# Replacements in a minibinder against glutamyl-tRNA(Gln) amidotransferase subunit E

The target was glutamyl-tRNA(Gln) amidotransferase subunit E from Acidaminococcaceae.

Target sequence: MSIKDLLTADMKQAMRDRESGKLALGVIRMARSNIRNIEIDDKKDLSDDEVMAVLMKEVKMRQDSIEEFKKAGRVELVEQNEKEIAVLQKYLPQQLSDEELKALVQEAVTECGATSQKDMGKVMPLVIGKTKGRADGKRINMLVREILK

Starting binder sequence: METAWERLRKFQSPRWSKRAKEIAKFTVRRALANGVSDEEIVRLLKEAAKKGLSSAVQAAFRLAELLKRNQ

Predicted complex (target, then binder):
């Protein structure tokens, strides 16, 4: 069952849940709309990996909004966004620990024979592919730089 | 006639950070996806402008409040 199929099923369940499903419904509707717009613009069906990338961006945008809402003391908007992130995380893998990420970075370094930071261009795509959205790109970059010294 | 995107473009300041612009666009997309009409979004943005709320973040606050009421 694809992530798109799960989103559709969960949308229908959220509609049946009435008031208790309204927050999830709004999140799922937006995610489905974003996916559809991309599929129309690019004239393709998105894979689960591509769908996860869309959902990760929606999480990031909500995290950025939380930072701004915290600065403004808008606790209720912070809480709203936190609940929305929790809905999206159902479709995303649990984030990698530092130990897990370091292991993937070492794996990628070994696979491409990287020996120095000038090899970053060979390593980064491999690590990003291996993490499948379970680690932030800045976090990956920092660890790769650390390992390649 | 006027879309939410056209109004948001007029509401934005040249001095908005890239982040603030992205948050504003994201919030308009959230509102549209949740059934808030272009007309309602345009009205809300005009009201914020009349109160001197010109930053993208302040517009996002108003739109997020609207979304909360609709959920």
């Amino acid at each position: 069952m694809s992530i798109k199929d799960l989103l559709t099923a969960d949308m229908k369940q959220a509609m049946r849940d009435r008031e208790s499903g309204k927050l999830a419904l709004g999140v799922i509707r937006m995610a489905r709309s974003n996916i559809r717009n991309i599929e129309i613009d690019d004239k393709k069906d998105l894979s689960d990996d591509e769908v996860m990338a869309v959902l990760m961006k929606e999480v990031k945008m909500r995290q950025d909004s939380i930072e701004e809402f915290k600065k403004a003391g808008r606790v209720e908007l912070v809480e709203q966004n936190e609940k929305e992130i929790a809905v999206l995380q159902k479709y995303l893998p649990q984030q990698l620990s530092d130990e897990e990420l370091k292991a993937l970075v070492q794996e990628a370094v070994t696979e491409c024979g990287a020996t120095s930071q000038k090899d970053m261009g060979k390593v980064m795509p491999l690590v990003i592919g291996k993490t499948k959205g379970r680690a932030d790109g800045k976090r990956i970059n920092m660890l790769v730089r650390e390992i390649l010294k | 006639m006027e879309t939410a995107w056209e109004r948001l473009r007029k509401f934005q300041s040249p001095r908005w950070s890239k982040r603030a612009k992205e948050i504003a666009k994201f919030t308009v997309r959230r509102a549209l996806a949740n059934g808030v009409s272009d007309e309602e979004i345009v009205r809300l943005l005009k009201e914020a402008a009349k109160k001197g709320l010109s930053s993208a973040v302040q517009a996002a606050f108003r739109l997020a409040e609207l979304l909360k009421r609709n959920q």

All structures and effects on binding here were computed predictions, and none was measured.

Mutant 1. For Ile23Thr + Phe26Val + Gln71Met, predicted binding was far weaker than for the reference, meaning the best design so far, here the starting binder. No reliable pose emerged. Binder Phe26 had lain against target Met30, Glu58, Met61 and Arg62, a span valine probably could not cover. However, Ile23 had also touched target Asp64, and Gln71 had hydrogen-bonded to target Gln80, so any of the three could have mattered.

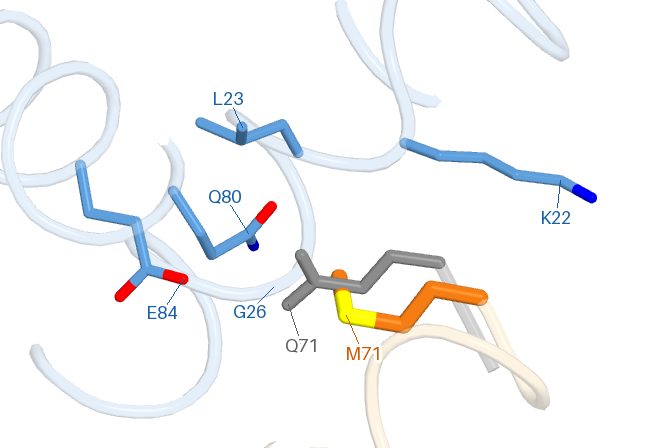
Gln71Met overlaid on the reference pose, with the old side chain gray, the new one orange and target residues, including Gln80 and Glu84, blue. In every panel, a dashed line is a polar contact in that particular model; the text goes by what most predictions agree on, which may be fewer bonds.

Mutant 2. With Lys25Ala + Arg30Tyr + Ala33Met, predicted affinity worsened, and the binder could not be placed reliably. Binder Lys25 had made no steady contact, but Arg30 and Ala33 had both touched target Met30. Arg30 had also formed a salt bridge with target Glu84, which uncharged tyrosine could not reproduce.

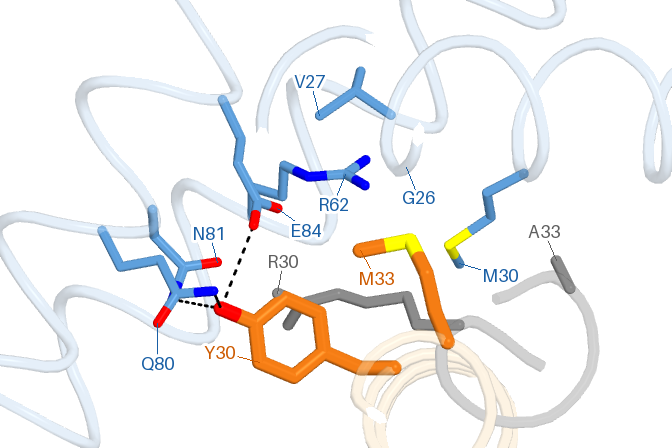
Arg30Tyr + Ala33Met beside target Met30, Arg62 and Glu84.

Mutant 3. Phe26Tyr + Arg29Asp + Glu65Trp made the binder far less potent in the prediction, leaving its position uncertain. On the second helix, binder Phe26 and Arg29 had rested on target Met30, an unpromising neighbor for a hydroxyl or carboxylate. On the fourth, tryptophan removed the charge that paired Glu65 with target Arg74. These possible costs could not be separated.

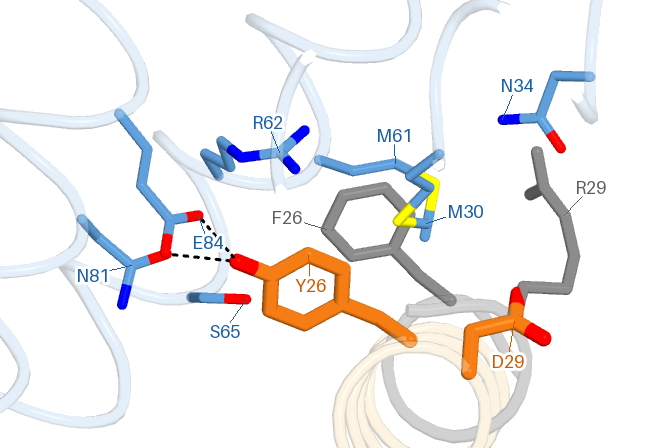
Phe26Tyr + Arg29Asp near target Met30, Asn34, Met61 and Arg62.

Mutant 4. For Glu22Arg, computed binding was essentially unchanged, and the reference stayed. Binder Glu22 had only grazed target Met61, whereas the longer arginine lay against it. That extra contact apparently counted for little.

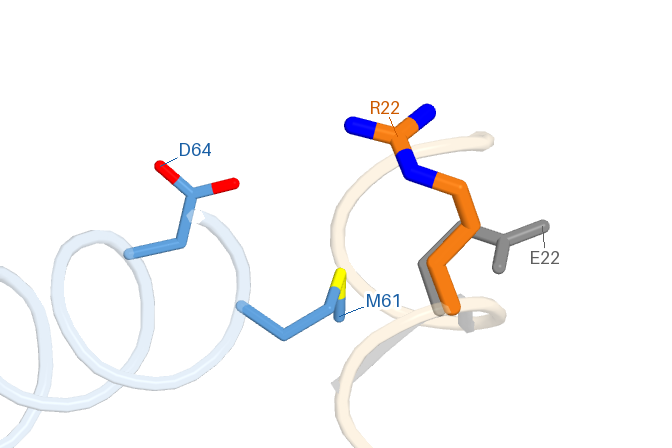
Glu22Arg beside target Met61 and Asp64.

Mutant 5. With Arg29Asn + Arg30Lys + Ala33Glu, predicted affinity fell sharply, and no dependable complex was obtained. All three original binder residues had touched target Met30. Lysine conserved the charge facing target Glu84, while asparagine and glutamate brought polar groups toward the methionine, plausibly spoiling a hydrophobic contact.

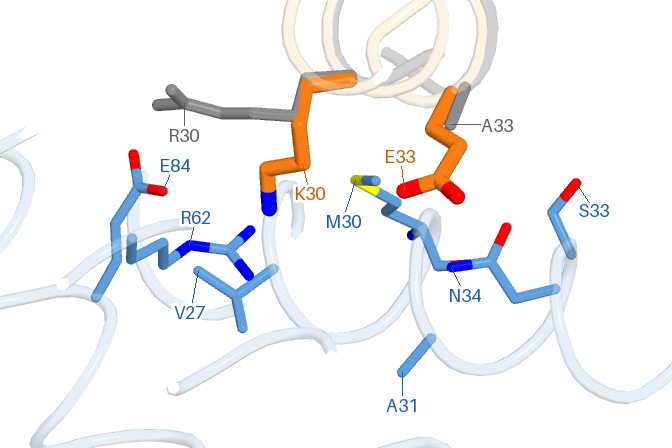
Arg30Lys + Ala33Glu overlaid on the reference pose, near target Met30, Ser33 and Glu84.

Mutant 6. Phe26Leu + Arg30Ile + Glu65Met left the binder much less potent by prediction, without a trustworthy pose. The binder gave up its aromatic ring over target Met61 and the charges that paired with target Glu84 and Arg74. All three new residues were hydrophobic, suggesting that hydrophobicity could not stand in for shape and charge pairing.

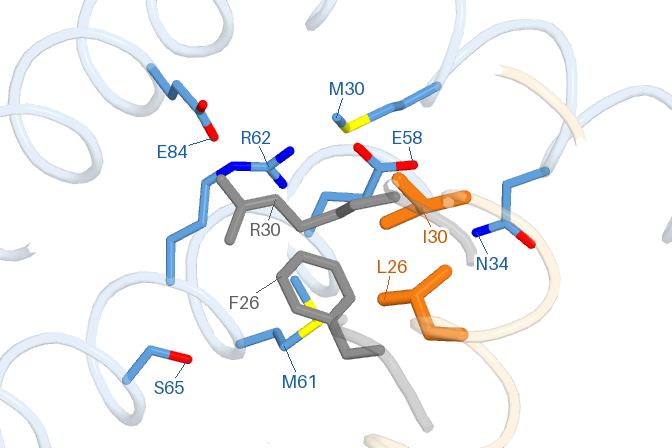
Phe26Leu + Arg30Ile near target Met30, Met61, Arg62 and Glu84.

Mutant 7. For Phe26Tyr + Glu65Lys + Lys68Glu, modelled binding was greatly weakened, and the pose was unresolved. Binder position 65 now carried the same charge as its former partner, target Arg74, and position 68, which had brushed target Glu76 and Gln80, became acidic. Repulsion was one possible cause, and the added hydroxyl at position 26 another.

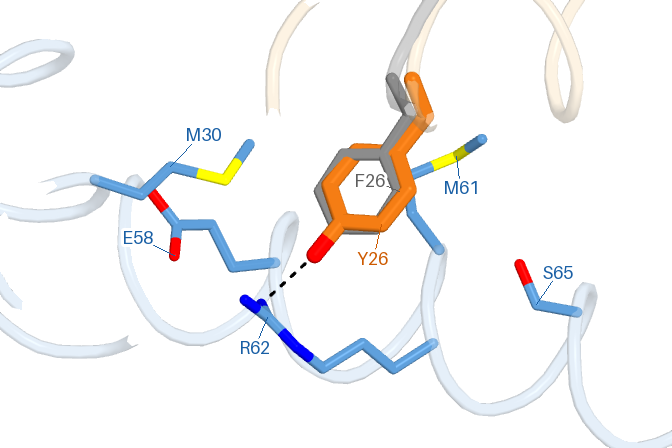
Phe26Tyr beside target Met30, Glu58, Met61 and Arg62.

Mutant 8. With Arg29Met, predicted affinity was maintained, and the replacement was not carried forward. Both side chains at this binder position leaned on target Met30, suggesting that the nonpolar stem of arginine supplied the contact and its charge was dispensable.

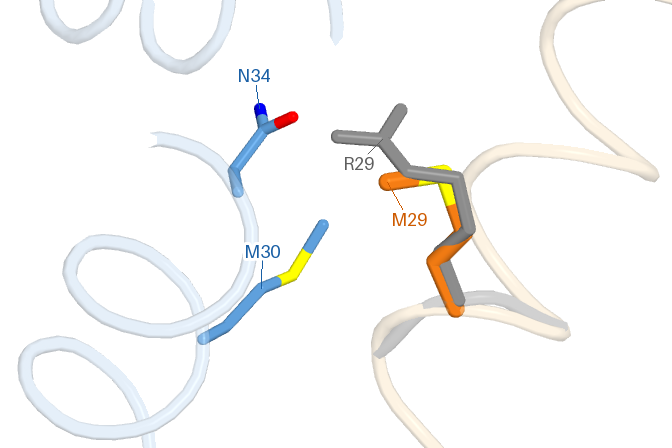
Arg29Met near target Met30 and Asn34.

Mutant 9. Glu65Gln made the binder neither more nor less potent in the prediction, so the reference stood. Binder Glu65 had paired with target Arg74 but also sat near the negative target Glu76. Neutral glutamine only skimmed these residues and Leu77, so the lost attraction and relieved repulsion may have cancelled.

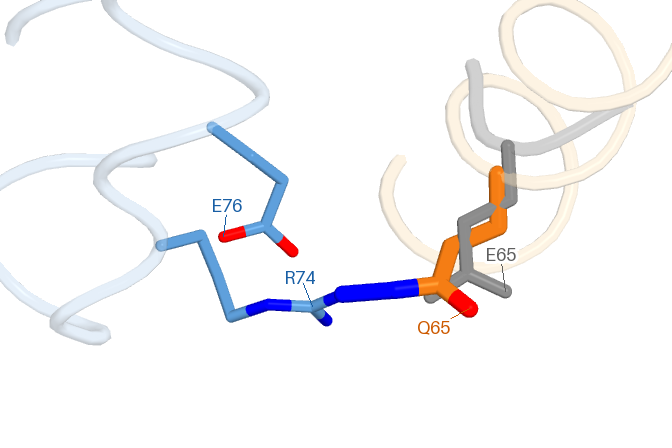
Glu65Gln beside target Arg74 and Glu76.

Mutant 10. For Arg30Lys, predicted binding improved, and this became the reference. Like arginine, the binder's lysine touched target Met30, paired with Glu84 and sat near the positive Arg62. It also hydrogen-bonded to target Asn81, perhaps because its smaller tip fitted better, while binder Glu65 was no longer close to target Glu76. Mutant 5 had therefore probably suffered from its other replacements.

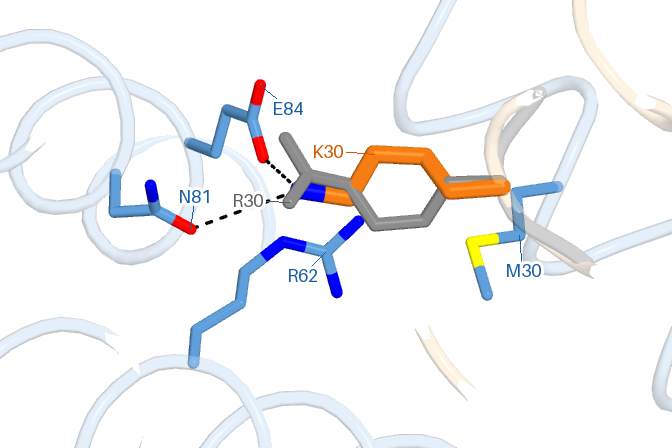
Arg30Lys among target Met30, Arg62, Asn81 and Glu84.

Mutant 11. With Arg19Ser + Phe26Leu + Ala33Met, computed affinity dropped steeply, and no credible placement remained. Binder Arg19 had formed salt bridges with target Asp64, Glu67 and Glu68 and a hydrogen bond to the Asp64 backbone. Short, neutral serine could hardly replace that network, although both other replacements also disturbed residues touching target Met30.

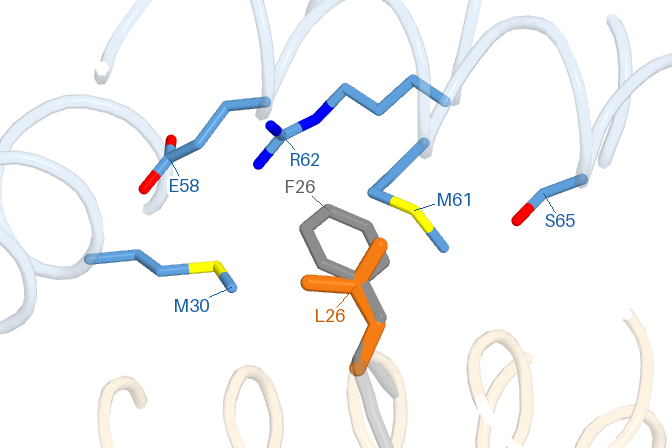
Phe26Leu overlaid on the reference pose, beside target Met30, Met61 and Arg62.

Mutant 12. Arg19Tyr + Phe26Gln + Lys68Ile was predicted to make the binder far less potent, and its pose was unreliable. Binder Lys68 had only skirted target Glu76 and Leu77. Likelier causes were the loss of positive charge at the target's acidic patch and the polar glutamine facing target Met30 and Met61.

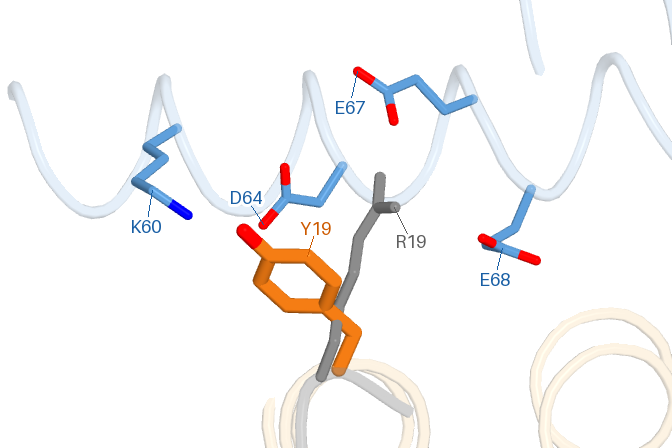
Arg19Tyr overlaid on the reference pose, near target Asp64, Glu67 and Glu68.

Mutant 13. For Glu22Arg + Ile23Val + Ala64Met, modelled binding strengthened, and all three entered the reference. Binder Arg22 lay against target Met61 and paired with Asp64, while binder Arg19 lost its Asp64 and Glu67 salt bridges and its backbone hydrogen bond. Val23 added target Ser65 to isoleucine's contacts with Asp64 and Glu68. Met64 extended alanine's contact with target Leu77 to Gln80. Glu22Arg alone had been neutral in an earlier background, and no single replacement could be credited here.

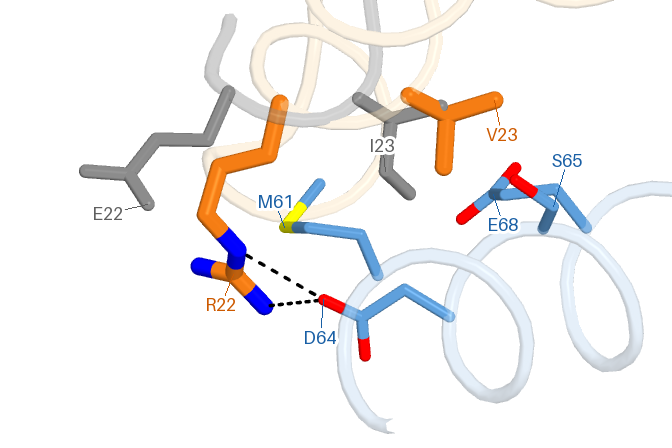
Glu22Arg + Ile23Val near target Met61, Asp64, Ser65 and Glu68.

Mutant 14. With Ala33Met, expected affinity declined, and the reference was kept. The methionine retained alanine's contact with target Met30 and reached target Ser33, but neighboring binder Asn34 lost both its packing and its backbone hydrogen bond with target Gly26. The bulkier residue may have pushed this end of the helix away.

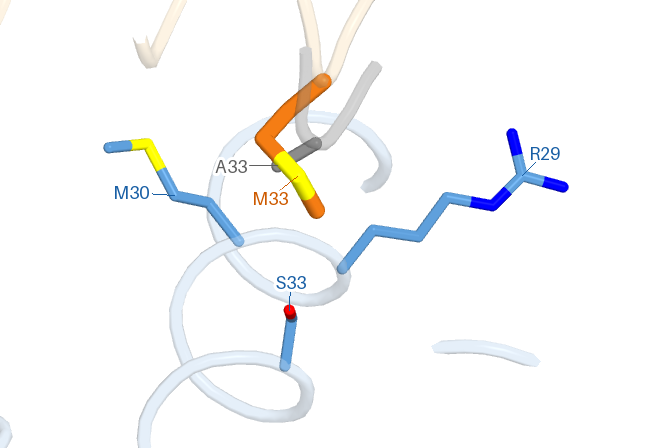
Ala33Met beside target Arg29, Met30 and Ser33.

Mutant 15. Phe61Ile made the binder more potent in the prediction and was carried forward. Binder Phe61 had rested on target Arg74 and Leu77, and isoleucine touched both plus Phe69. Binder Met64 also reached target Phe69, and Glu65 regained its salt bridge with target Arg74. The smaller, branched side chain probably let the fourth helix seat more snugly.

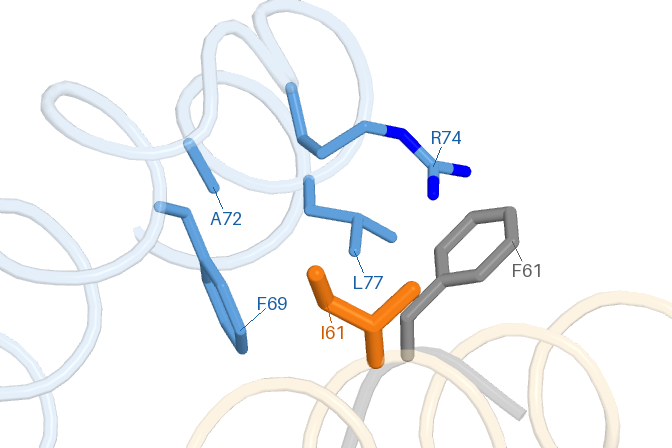
Phe61Ile among target Phe69, Ala72, Arg74 and Leu77.

Mutant 16. For Arg29Met + Asn34Leu + Ala56Pro, computed binding improved, giving a new reference. Binder Met29 stayed on target Met30, as arginine had. Leu34 gave up asparagine's hydrogen bond to target Gly26 but packed against both Gly26 and target Arg29, while binder Arg22 left target Met61. Position 56 made no steady contact before or after, so any proline effect was presumably indirect. Leucine's broader packing was a plausible contributor but was never isolated.

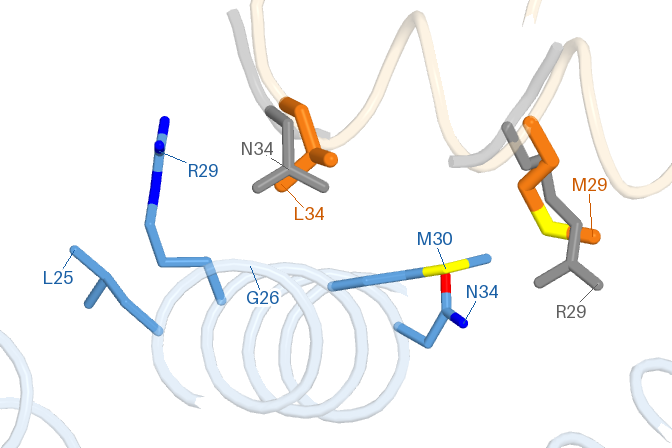
Arg29Met + Asn34Leu near target Gly26, Arg29 and Met30.

Mutant 17. With Arg19Lys, predicted affinity held steady, and arginine was retained. Binder Arg19 had touched target Asp64, Glu67 and Glu68 and paired with Glu68, close to the positive Lys71. Lysine touched Asp64 and Glu68 and paired with Glu67 instead, so either basic residue seemed to suit this acidic patch.

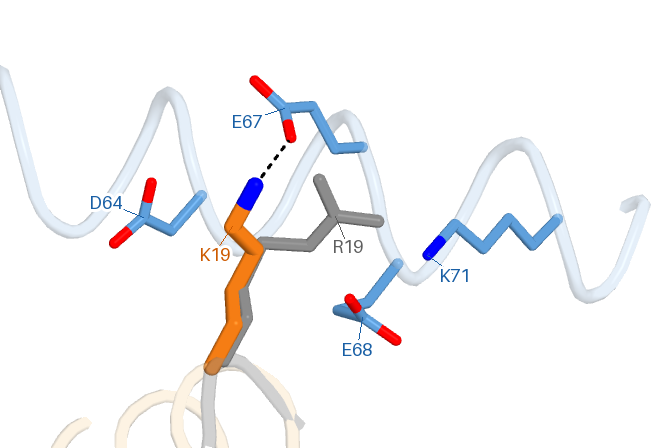
Arg19Lys near target Asp64, Glu67, Glu68 and Lys71.

Mutant 16 was the best design overall, with a confidently modelled interface and far better predicted binding than the starting binder.

Final binder sequence: METAWERLRKFQSPRWSKRAKRVAKFTVMKALALGVSDEEIVRLLKEAAKKGLSSPVQAAIRLMELLKRNQ

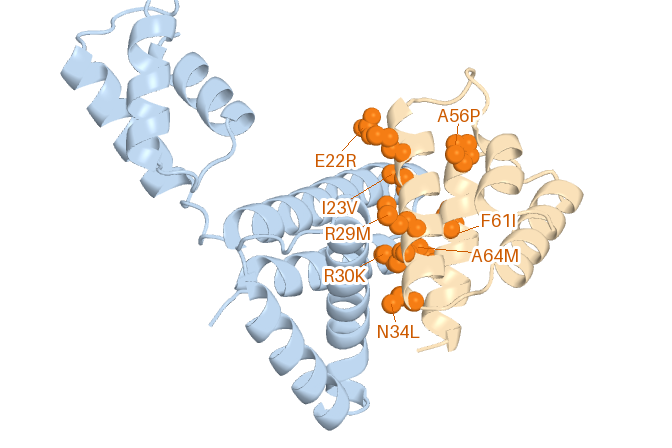
The final complex, with the target pale blue, the binder pale orange and side chains that differ from the start as orange spheres.

The predictions favored two binder helices with fitted nonpolar contacts flanked by charge pairs. On the second helix, Phe26 covered target Met30, Met61 and Arg62. Every mutant that replaced it fared far worse, though all carried other replacements too. Around target Met30, the predictions accepted arginine or methionine at binder position 29, preferred small alanine to methionine at 33, and preferred lysine to arginine at 30, opposite target Glu84. Leu34 fitted against target Gly26 and Arg29, and the target's acidic Asp64, Glu67 and Glu68 were met by basic residues at binder positions 19 and 22, with Val23 alongside.

On the fourth helix, the predictions favored isoleucine over phenylalanine at 61, sharing target Phe69 and Leu77 with binder Met64. Position 65 took glutamate or glutamine near target Arg74. Extra bulk at 33 was the clearest thing to avoid. On the weaker evidence of combined replacements, the predictions also disfavored replacing Phe26, removing the positive charge at 19 or 30, and placing acidic residues beside target Met30.